The target is a DUF488 domain-containing protein from Desulfobacterales.

Target sequence: MLYSIGYQNLKNIETLQDILKEKGIKILLDIRSRPYGRKSSFNKKILETSLPTAGIDYNWAGKTLGGFSEIQEEDIKKLAVWQKGRIACLMCMETDPDRCHRKNEIARRLKKYGVSVNHIEHA

Starting nanobody, numbered sequentially along the chain: QVQLVESGGGLVQAGGSLRLSCAASGFTLSRNTVRWYRQAPGKEREWVAAIALFFGNTYYADSVKGRFTISRDNAKNTVYLQMNSLKPEDTAVYYCNVQDTLPTSSGAEYWGQGTQVTVSA

In silico complex, binder last:
Amino acid sequence: MLYSIGYQNLKNIETLQDILKEKGIKILLDIRSRPYGRKSSFNKKILETSLPTAGIDYNWAGKTLGGFSEIQEEDIKKLAVWQKGRIACLMCMETDPDRCHRKNEIARRLKKYGVSVNHIEHA
Amino acid sequence: QVQLVESGGGLVQAGGSLRLSCAASGFTLSRNTVRWYRQAPGKEREWVAAIALFFGNTYYADSVKGRFTISRDNAKNTVYLQMNSLKPEDTAVYYCNVQDTLPTSSGAEYWGQGTQVTVSA
Repeated sequence: MLYSIGYQNLKNIETLQDILKEKGIKILLDIRSRPYGRKSSFNKKILETSLPTAGIDYNWAGKTLGGFSEIQEEDIKKLAVWQKGRIACLMCMETDPDRCHRKNEIARRLKKYGVSVNHIEHA
Repeated sequence: QVQLVESGGGLVQAGGSLRLSCAASGFTLSRNTVRWYRQAPGKEREWVAAIALFFGNTYYADSVKGRFTISRDNAKNTVYLQMNSLKPEDTAVYYCNVQDTLPTSSGAEYWGQGTQVTVSA
């Protein structure tokens, strides 16, 4: 099962953790090509130490699923297979999934493999 | 019962090489991210390397990039850390770590007991 989330409007990392736990998400896939930004609490170095304490494995997948380069069809197919038997969430910065490659590229192209993505909406 | 056992540590001269192993029982490493950490005396435990479950991508701390290589042998349920061009600063106890990501799990982390690496000048 795949979810997606954008962190830009989240108050803090604890809010992210609570949302992920509520959905039963065990794996966060960070699909940012550059896994750092203005909200330093969401930088890779912070997430990879804090999320495990909340029972969530963190993985940076920006080399293969990042939005700054063309995503290979083979990697979309591998994601479609990989997600079986897991509860994982794709993470970008943008709160609106319509502004992010998580919906416009990844979720769109996953449909041909019978996989849908639940885009998490939050206040 | 999940167990992780590190091995392959020892005493080595600076510039030398060692290959660490992390063997798992009661747990399948190929379906999870496996990480190496190290802890020197009086220091906090620090992350060294990871092999991600997702596509087998490998990641390294800046201090070990180009010198260390993480790899996996799924048939042996074992992850390796090849350490080349060792420096005295690499002296530490090395630990492997996995997190249980099954949907029914609590998300527990598992750690091995560690293996000592000592690099003499």

All structures and binding effects here are computed, not measured.

## Mutant 1

The binder's Pro103, in CDR3, rests against the target's Gly85, Arg86 and Ile87. What does a large aromatic ring do there, as in P103W?

Prediction: Binding is expected to be much weaker than for the start, which is the running best. The mutant cannot be placed reliably, so its contacts are unknown. Tryptophan may be too bulky for a spot that accommodates proline's compact ring.

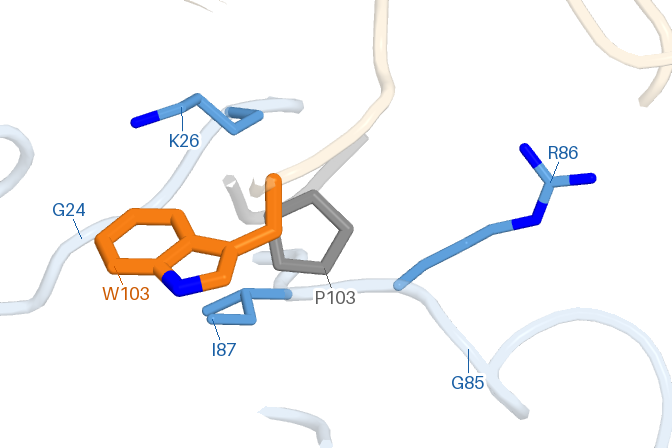
P103W laid onto the earlier design's pose near target Gly85, Arg86 and Ile87, with the old side chain gray, the new one orange and target residues blue. Dashes in these pictures mark polar contacts in a single prediction; a bond that most other predictions lack is treated as absent in the text.

## Mutant 2

In CDR1, Arg31 makes a backbone hydrogen bond to the target's Arg86, and their positive charges lie close together. What happens when R31F removes one charge?

Prediction: Computed binding is far weaker, with no dependable model of the complex. Any relief from repulsion is apparently outweighed, perhaps because this site suits a flexible, polar side chain.

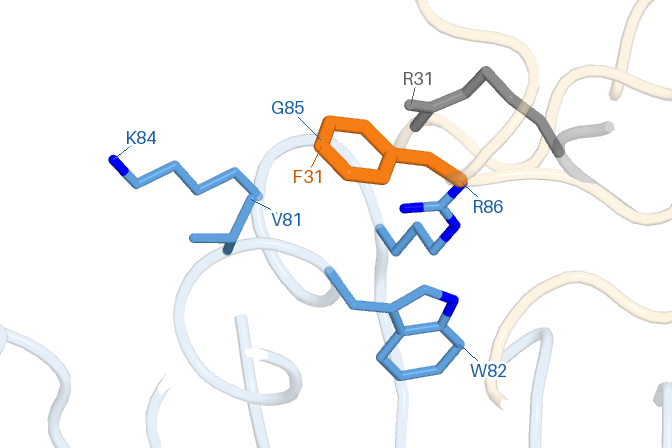
R31F beside target Trp82, Lys84 and Arg86.

## Mutant 3

The binder's Arg35, also in CDR1, forms a salt bridge with target Asp57 and a hydrogen bond to the backbone of target Tyr58. How does R35T fare?

Prediction: Modelled binding weakens sharply, and the binder's position becomes uncertain. Short, neutral threonine cannot form the salt bridge and probably cannot reach that backbone.

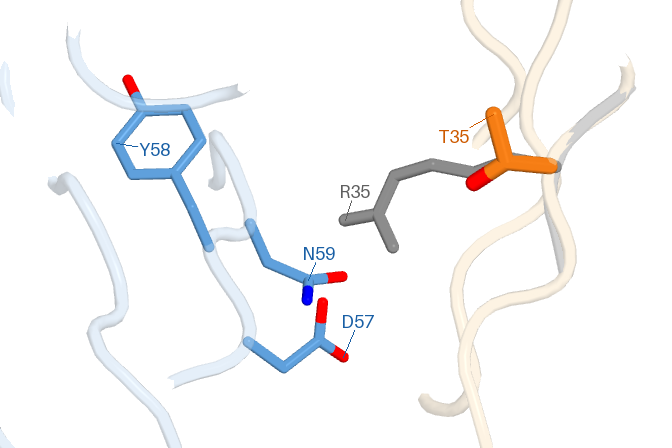
R35T overlaid on the earlier pose, with target Asp57, Tyr58 and Asn59.

## Mutant 4

Leu102 in CDR3 only grazes the target's Lys26. Does L102Y make a difference?

Prediction: Expected binding is about the same, so the start remains the running best. Tyrosine also just grazes that lysine. A backbone hydrogen bond appears between binder Leu53 and target Trp82, without evident benefit.

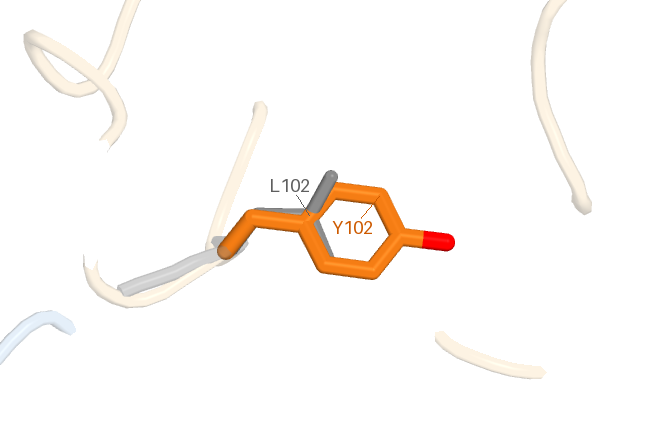
L102Y, with no target residue close enough to draw.

## Mutant 5

R35N+G107Q puts an amide at the binder's salt-bridging position and another in CDR3, where Gly107 brushes target Pro52 and Gly55. What follows?

Prediction: The pair gives much weaker predicted binding and no trustworthy placement. Losing the charge that pairs with target Asp57 is a plausible cause, as with threonine, but Gln107 may also contribute.

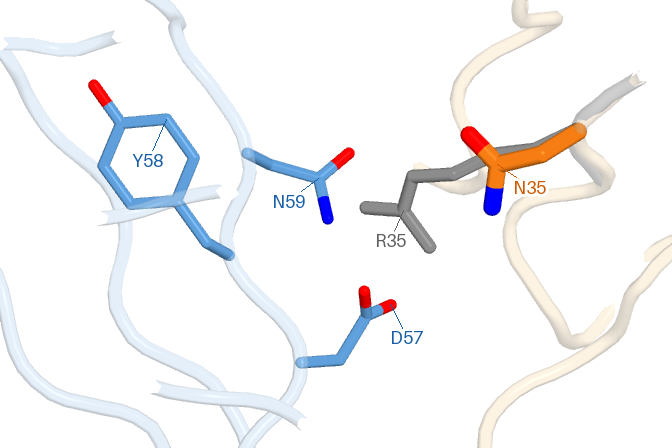
R35N laid onto the earlier pose beside target Asp57, Tyr58 and Asn59.

## Mutant 6

Phe55 in CDR2 lies against the target's Thr64, Asp75 and Lys78. What if R31W+F55Y adds a hydroxyl to that ring and puts tryptophan in CDR1?

Prediction: Binding is computed to be far weaker, and the new contacts are unresolved. This echoes the aromatic replacement R31F, although the hydroxyl's effect cannot be separated out.

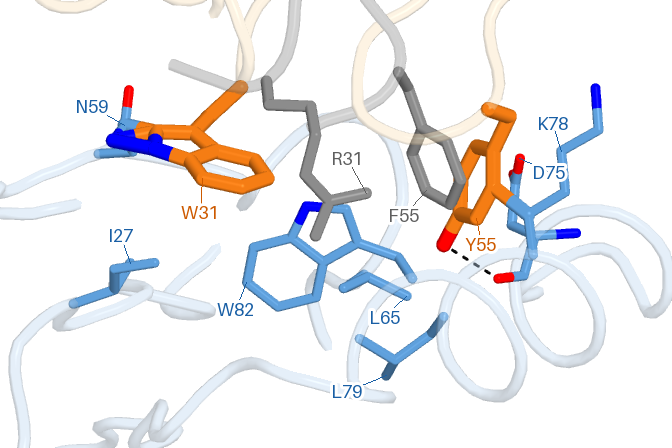
R31W+F55Y with target residues including Asp75, Lys78, Leu79 and Trp82.

## Mutant 7

Tyrosine is long and can donate a hydrogen bond. How does R35Y compare with arginine opposite the target's Asp57?

Prediction: Predicted binding is much weaker, with no reliable arrangement of the partners. Since small and large neutral residues both lose ground here, arginine's charge and hydrogen-bonding geometry probably matter more than size alone.

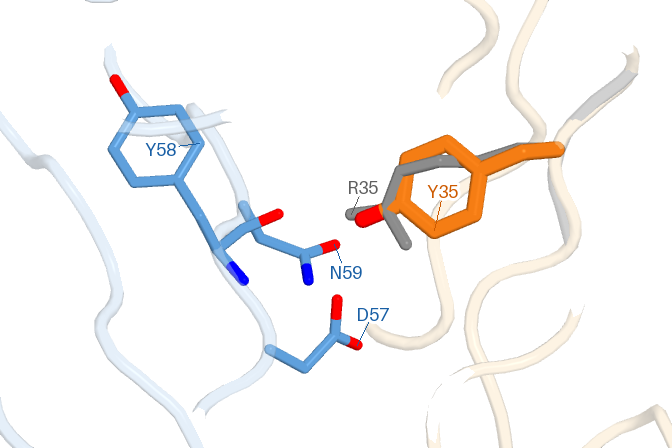
R35Y superimposed on the earlier pose, near target Asp57, Tyr58 and Asn59.

## Mutant 8

P103R brings a flexible, charged side chain to the CDR3 position facing target Gly85, Arg86 and Ile87. Which way does binding move?

Prediction: It is modelled as weaker, and the mutant's placement is uncertain. Arginine gives up proline's constraint on the loop and may be repelled by the target's nearby Lys26 and Arg86.

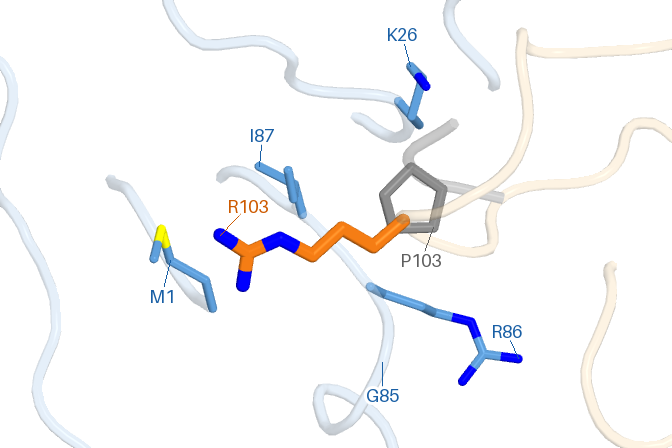
P103R with target Lys26, Gly85, Arg86 and Ile87.

## Mutant 9

Phe54 in CDR2 nestles among target Leu29, Ala61, Leu65, Leu79 and Trp82. Gln99 in CDR3 touches target Pro52 and hydrogen-bonds to its backbone. What comes of F54I+Q99R?

Prediction: Weaker binding is expected, with no clear picture of the new interface. Isoleucine may fill the hydrophobic pocket less well than phenylalanine, but neither replacement is tested alone.

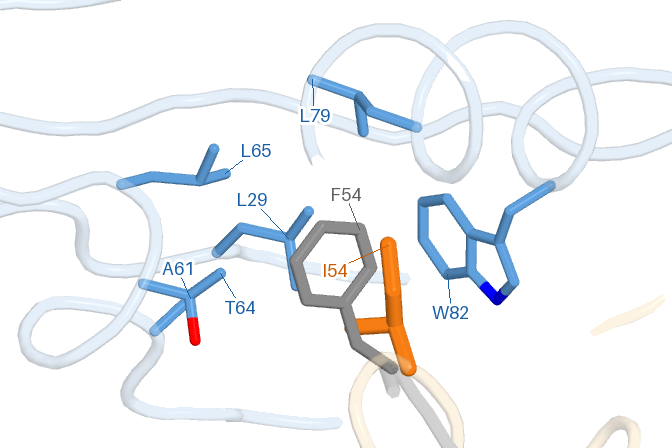
F54I among target Leu29, Ala61, Leu65, Leu79 and Trp82.

## Mutant 10

What about P103A, which keeps the binder's side chain small and nonpolar beside target Gly85, Arg86 and Ile87?

Prediction: Computed binding is weaker, again without a dependable structure. Excess bulk cannot explain this loss. Taken with tryptophan and arginine, it suggests that proline's particular shape or stiffness is what counts.

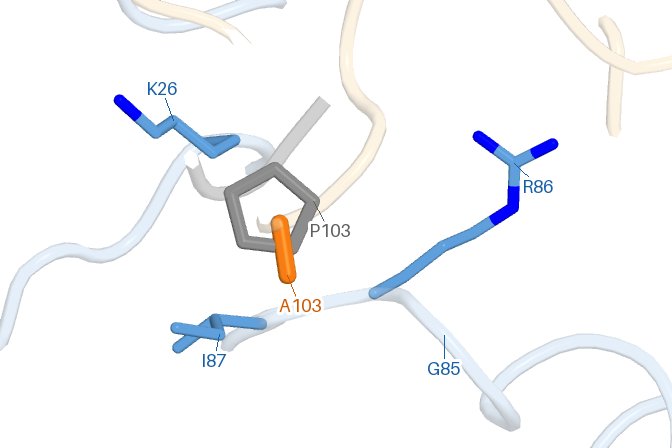
P103A near target Lys26, Gly85, Arg86 and Ile87.

## Mutant 11

L102Q trades a hydrophobic side chain for a polar one in CDR3, at the rim of the interface. What is the effect?

Prediction: Predicted binding is stronger, and this mutant becomes the running best. Gln102 only skims the target's Lys26, as leucine does, so its contacts do not explain the gain. A polar residue may simply suit a position that makes so little contact.

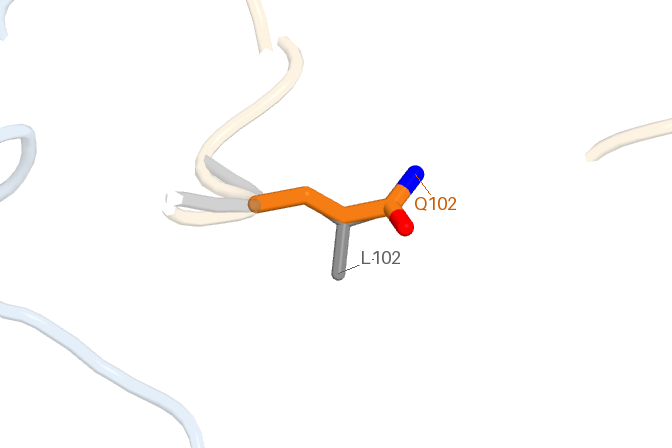
L102Q, with no target residue near enough to show.

## Mutant 12

Q102L+E109D restores the leucine and shortens CDR3's Glu109, which lightly touches target Pro52. How does it compare with the running best?

Prediction: Modelled binding is much weaker, and the complex is poorly defined. Undoing the previous gain should cost something, and the larger drop suggests that Asp109 adds to the loss. The faint original contacts offer no reason why.

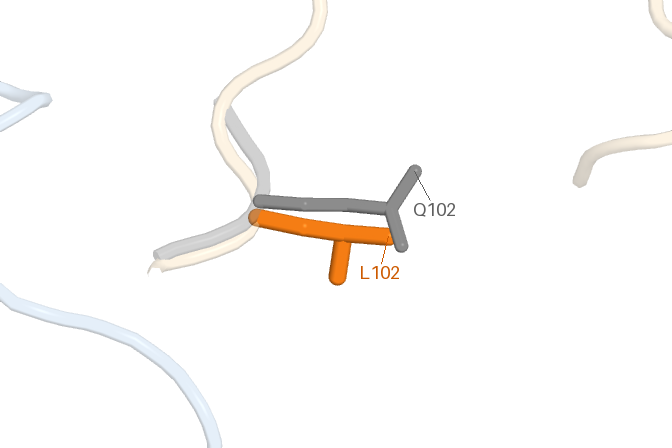
Q102L, with no target residue within drawing range.

## Mutant 13

Ala52 in CDR2 scarcely meets target Asn59. Binder Gln99 now lies along target Pro52, Gly55 and Asp57, keeping its hydrogen bond. What does A52Q+Q99N do?

Prediction: It makes expected binding far weaker and leaves the placement in doubt. The binder's Gln52 might crowd the interface, or its shorter Asn99 might fall short of the target backbone.

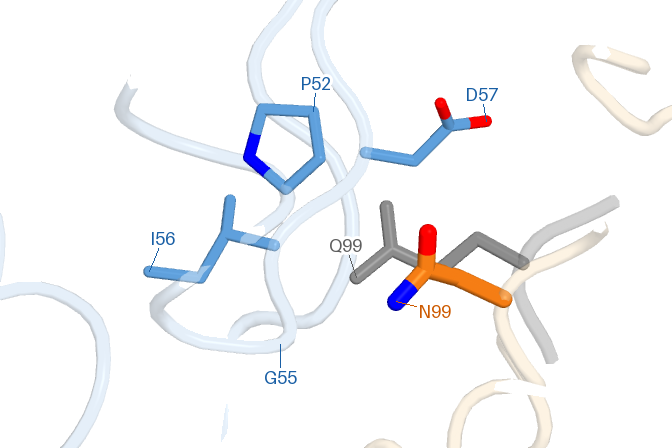
Q99N beside target Pro52, Gly55, Ile56 and Asp57.

## Mutant 14

In the running best, CDR2's Leu53 leans on target Ile27 and Trp82. What if L53H+F55V makes it polar and shrinks the nearby Phe55?

Prediction: Binding is predicted to be weaker. His53 stays against target Trp82 and hydrogen-bonds to it and to target Asp57, while binder Asn57 gains a hydrogen bond to the backbone of target Trp60. However, His53 loses target Ile27, and Val55 merely grazes target Thr64, giving up Asp75 and Lys78. The added hydrogen bonds apparently do not repay the lost packing.

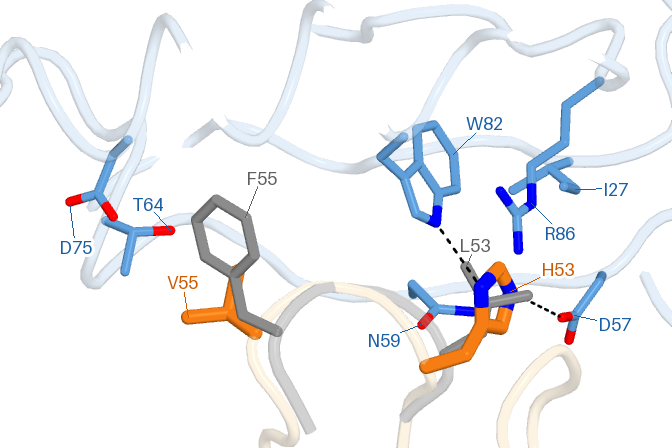
L53H+F55V with target Ile27, Asp57, Thr64, Asp75 and Trp82.

## Mutant 15

F55Q+G107T swaps the CDR2 ring for an amide and adds a branched side chain where CDR3 brushes target Lys26 and Gly55. What should we expect?

Prediction: Much weaker binding is computed, and no reliable complex emerges. Glutamine may be a poor substitute for a flat ring against target Thr64, Asp75 and Lys78. Replacing glycine could also restrict the loop.

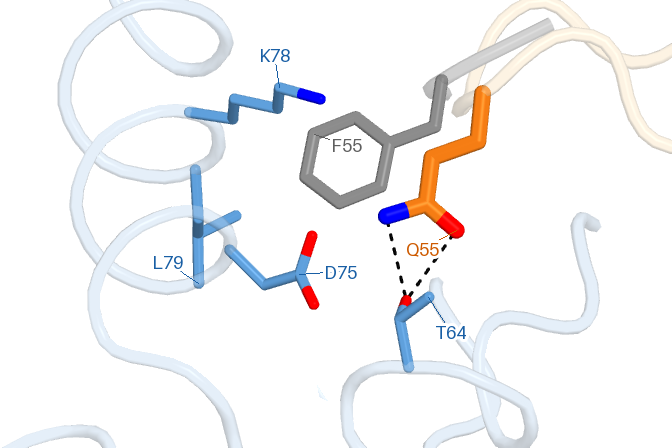
F55Q near target Thr64, Asp75, Lys78 and Leu79.

## Mutant 16

L53A+Q99R trims the CDR2 leucine and puts a longer, charged residue in CDR3 opposite target Pro52. How does this combination fare?

Prediction: Predicted binding is much stronger, and both replacements join L102Q in the running best. Ala53 gives up leucine's packing on target Ile27 and Trp82 but makes backbone hydrogen bonds to target Asn59 and Trp82. Binder Phe54 gains packing and a backbone hydrogen bond with the same Asn59, and Phe55 reaches target Leu79. Arg99 keeps glutamine's hydrogen bond and its contacts with target Pro52, Gly55 and Asp57, while binder Thr101 loses touch with that aspartate.

The smaller alanine may let CDR2 settle closer, and arginine may benefit from the aspartate's charge, though no salt bridge is seen between them. Neither replacement can take the credit alone, and Q99R also appears in a mutant with weaker predicted binding, alongside F54I.

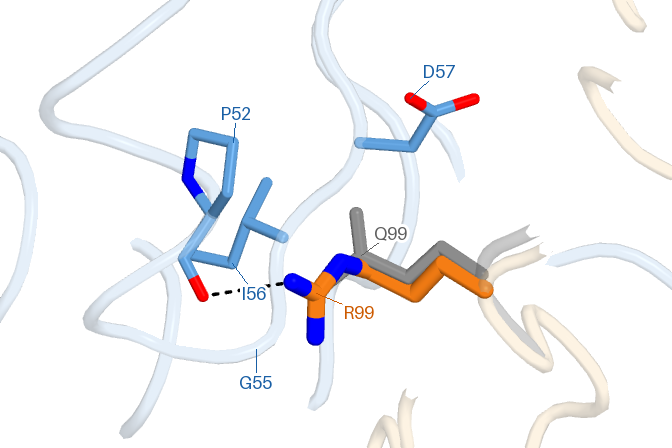
Q99R with target Pro52, Gly55, Ile56 and Asp57.

## Mutant 17

Binder Arg31 now also presses against target Arg86 and hydrogen-bonds to the backbone of target Lys84. What happens with R31Y+Q102S, which makes it aromatic and shortens the glutamine at the rim?

Prediction: Modelled binding becomes far weaker, and the new contacts cannot be assigned. Tyrosine may be unable to reproduce arginine's hydrogen bonding, which would fit the other aromatic replacements here, but Ser102 may share the responsibility.

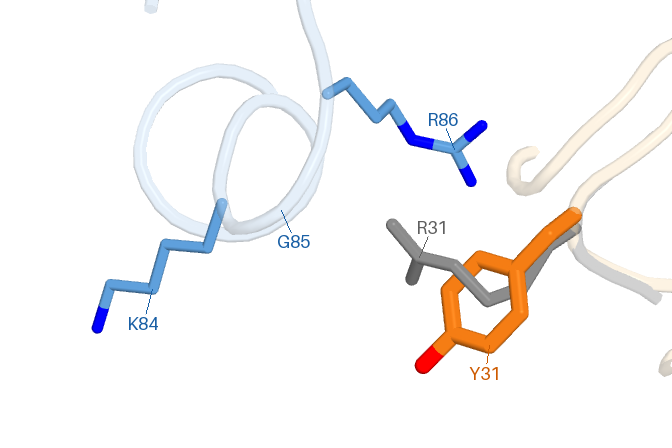
R31Y laid onto the earlier pose beside target Lys84, Gly85 and Arg86.

## What this target wants

The overall best design is L53A+Q99R+L102Q, with much stronger predicted binding than the start and a confidently modelled interface.

Final sequence: QVQLVESGGGLVQAGGSLRLSCAASGFTLSRNTVRWYRQAPGKEREWVAAIAAFFGNTYYADSVKGRFTISRDNAKNTVYLQMNSLKPEDTAVYYCNVRDTQPTSSGAEYWGQGTQVTVSA

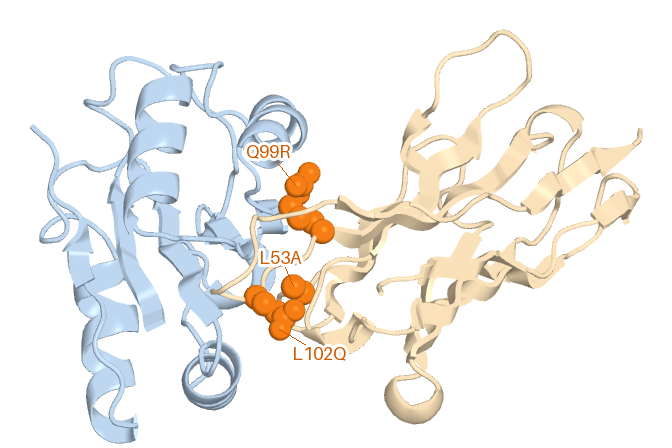
The final complex, with the target pale blue, the binder pale orange and the side chains changed by L53A+Q99R+L102Q as orange spheres.

In CDR1, the predictions favor Arg35 paired with target Asp57, and Arg31 beside target Lys84 and Arg86 despite the like charges. In CDR2, they favor Phe54 in the hydrophobic pocket around target Leu29, Leu65 and Trp82, with Phe55 against the helix bearing target Asp75, Lys78 and Leu79. In CDR3, they favor Pro103 against target Gly85 to Ile87 and polar Gln102 at the rim. Small Ala53 and long, positive Arg99 are favored as a pair.

Other binder contacts are untested: Thr33 with target Asp57 and Asn59, Tyr59 with target Trp60, Thr101 with target Lys26 and Ile27, and Ser105 with that same lysine.

The predictions argue against neutral residues at binder position 35, aromatic rings at 31 and replacing Pro103. Less directly, since the evidence comes from paired replacements, they also discourage changing either Phe54 or Phe55.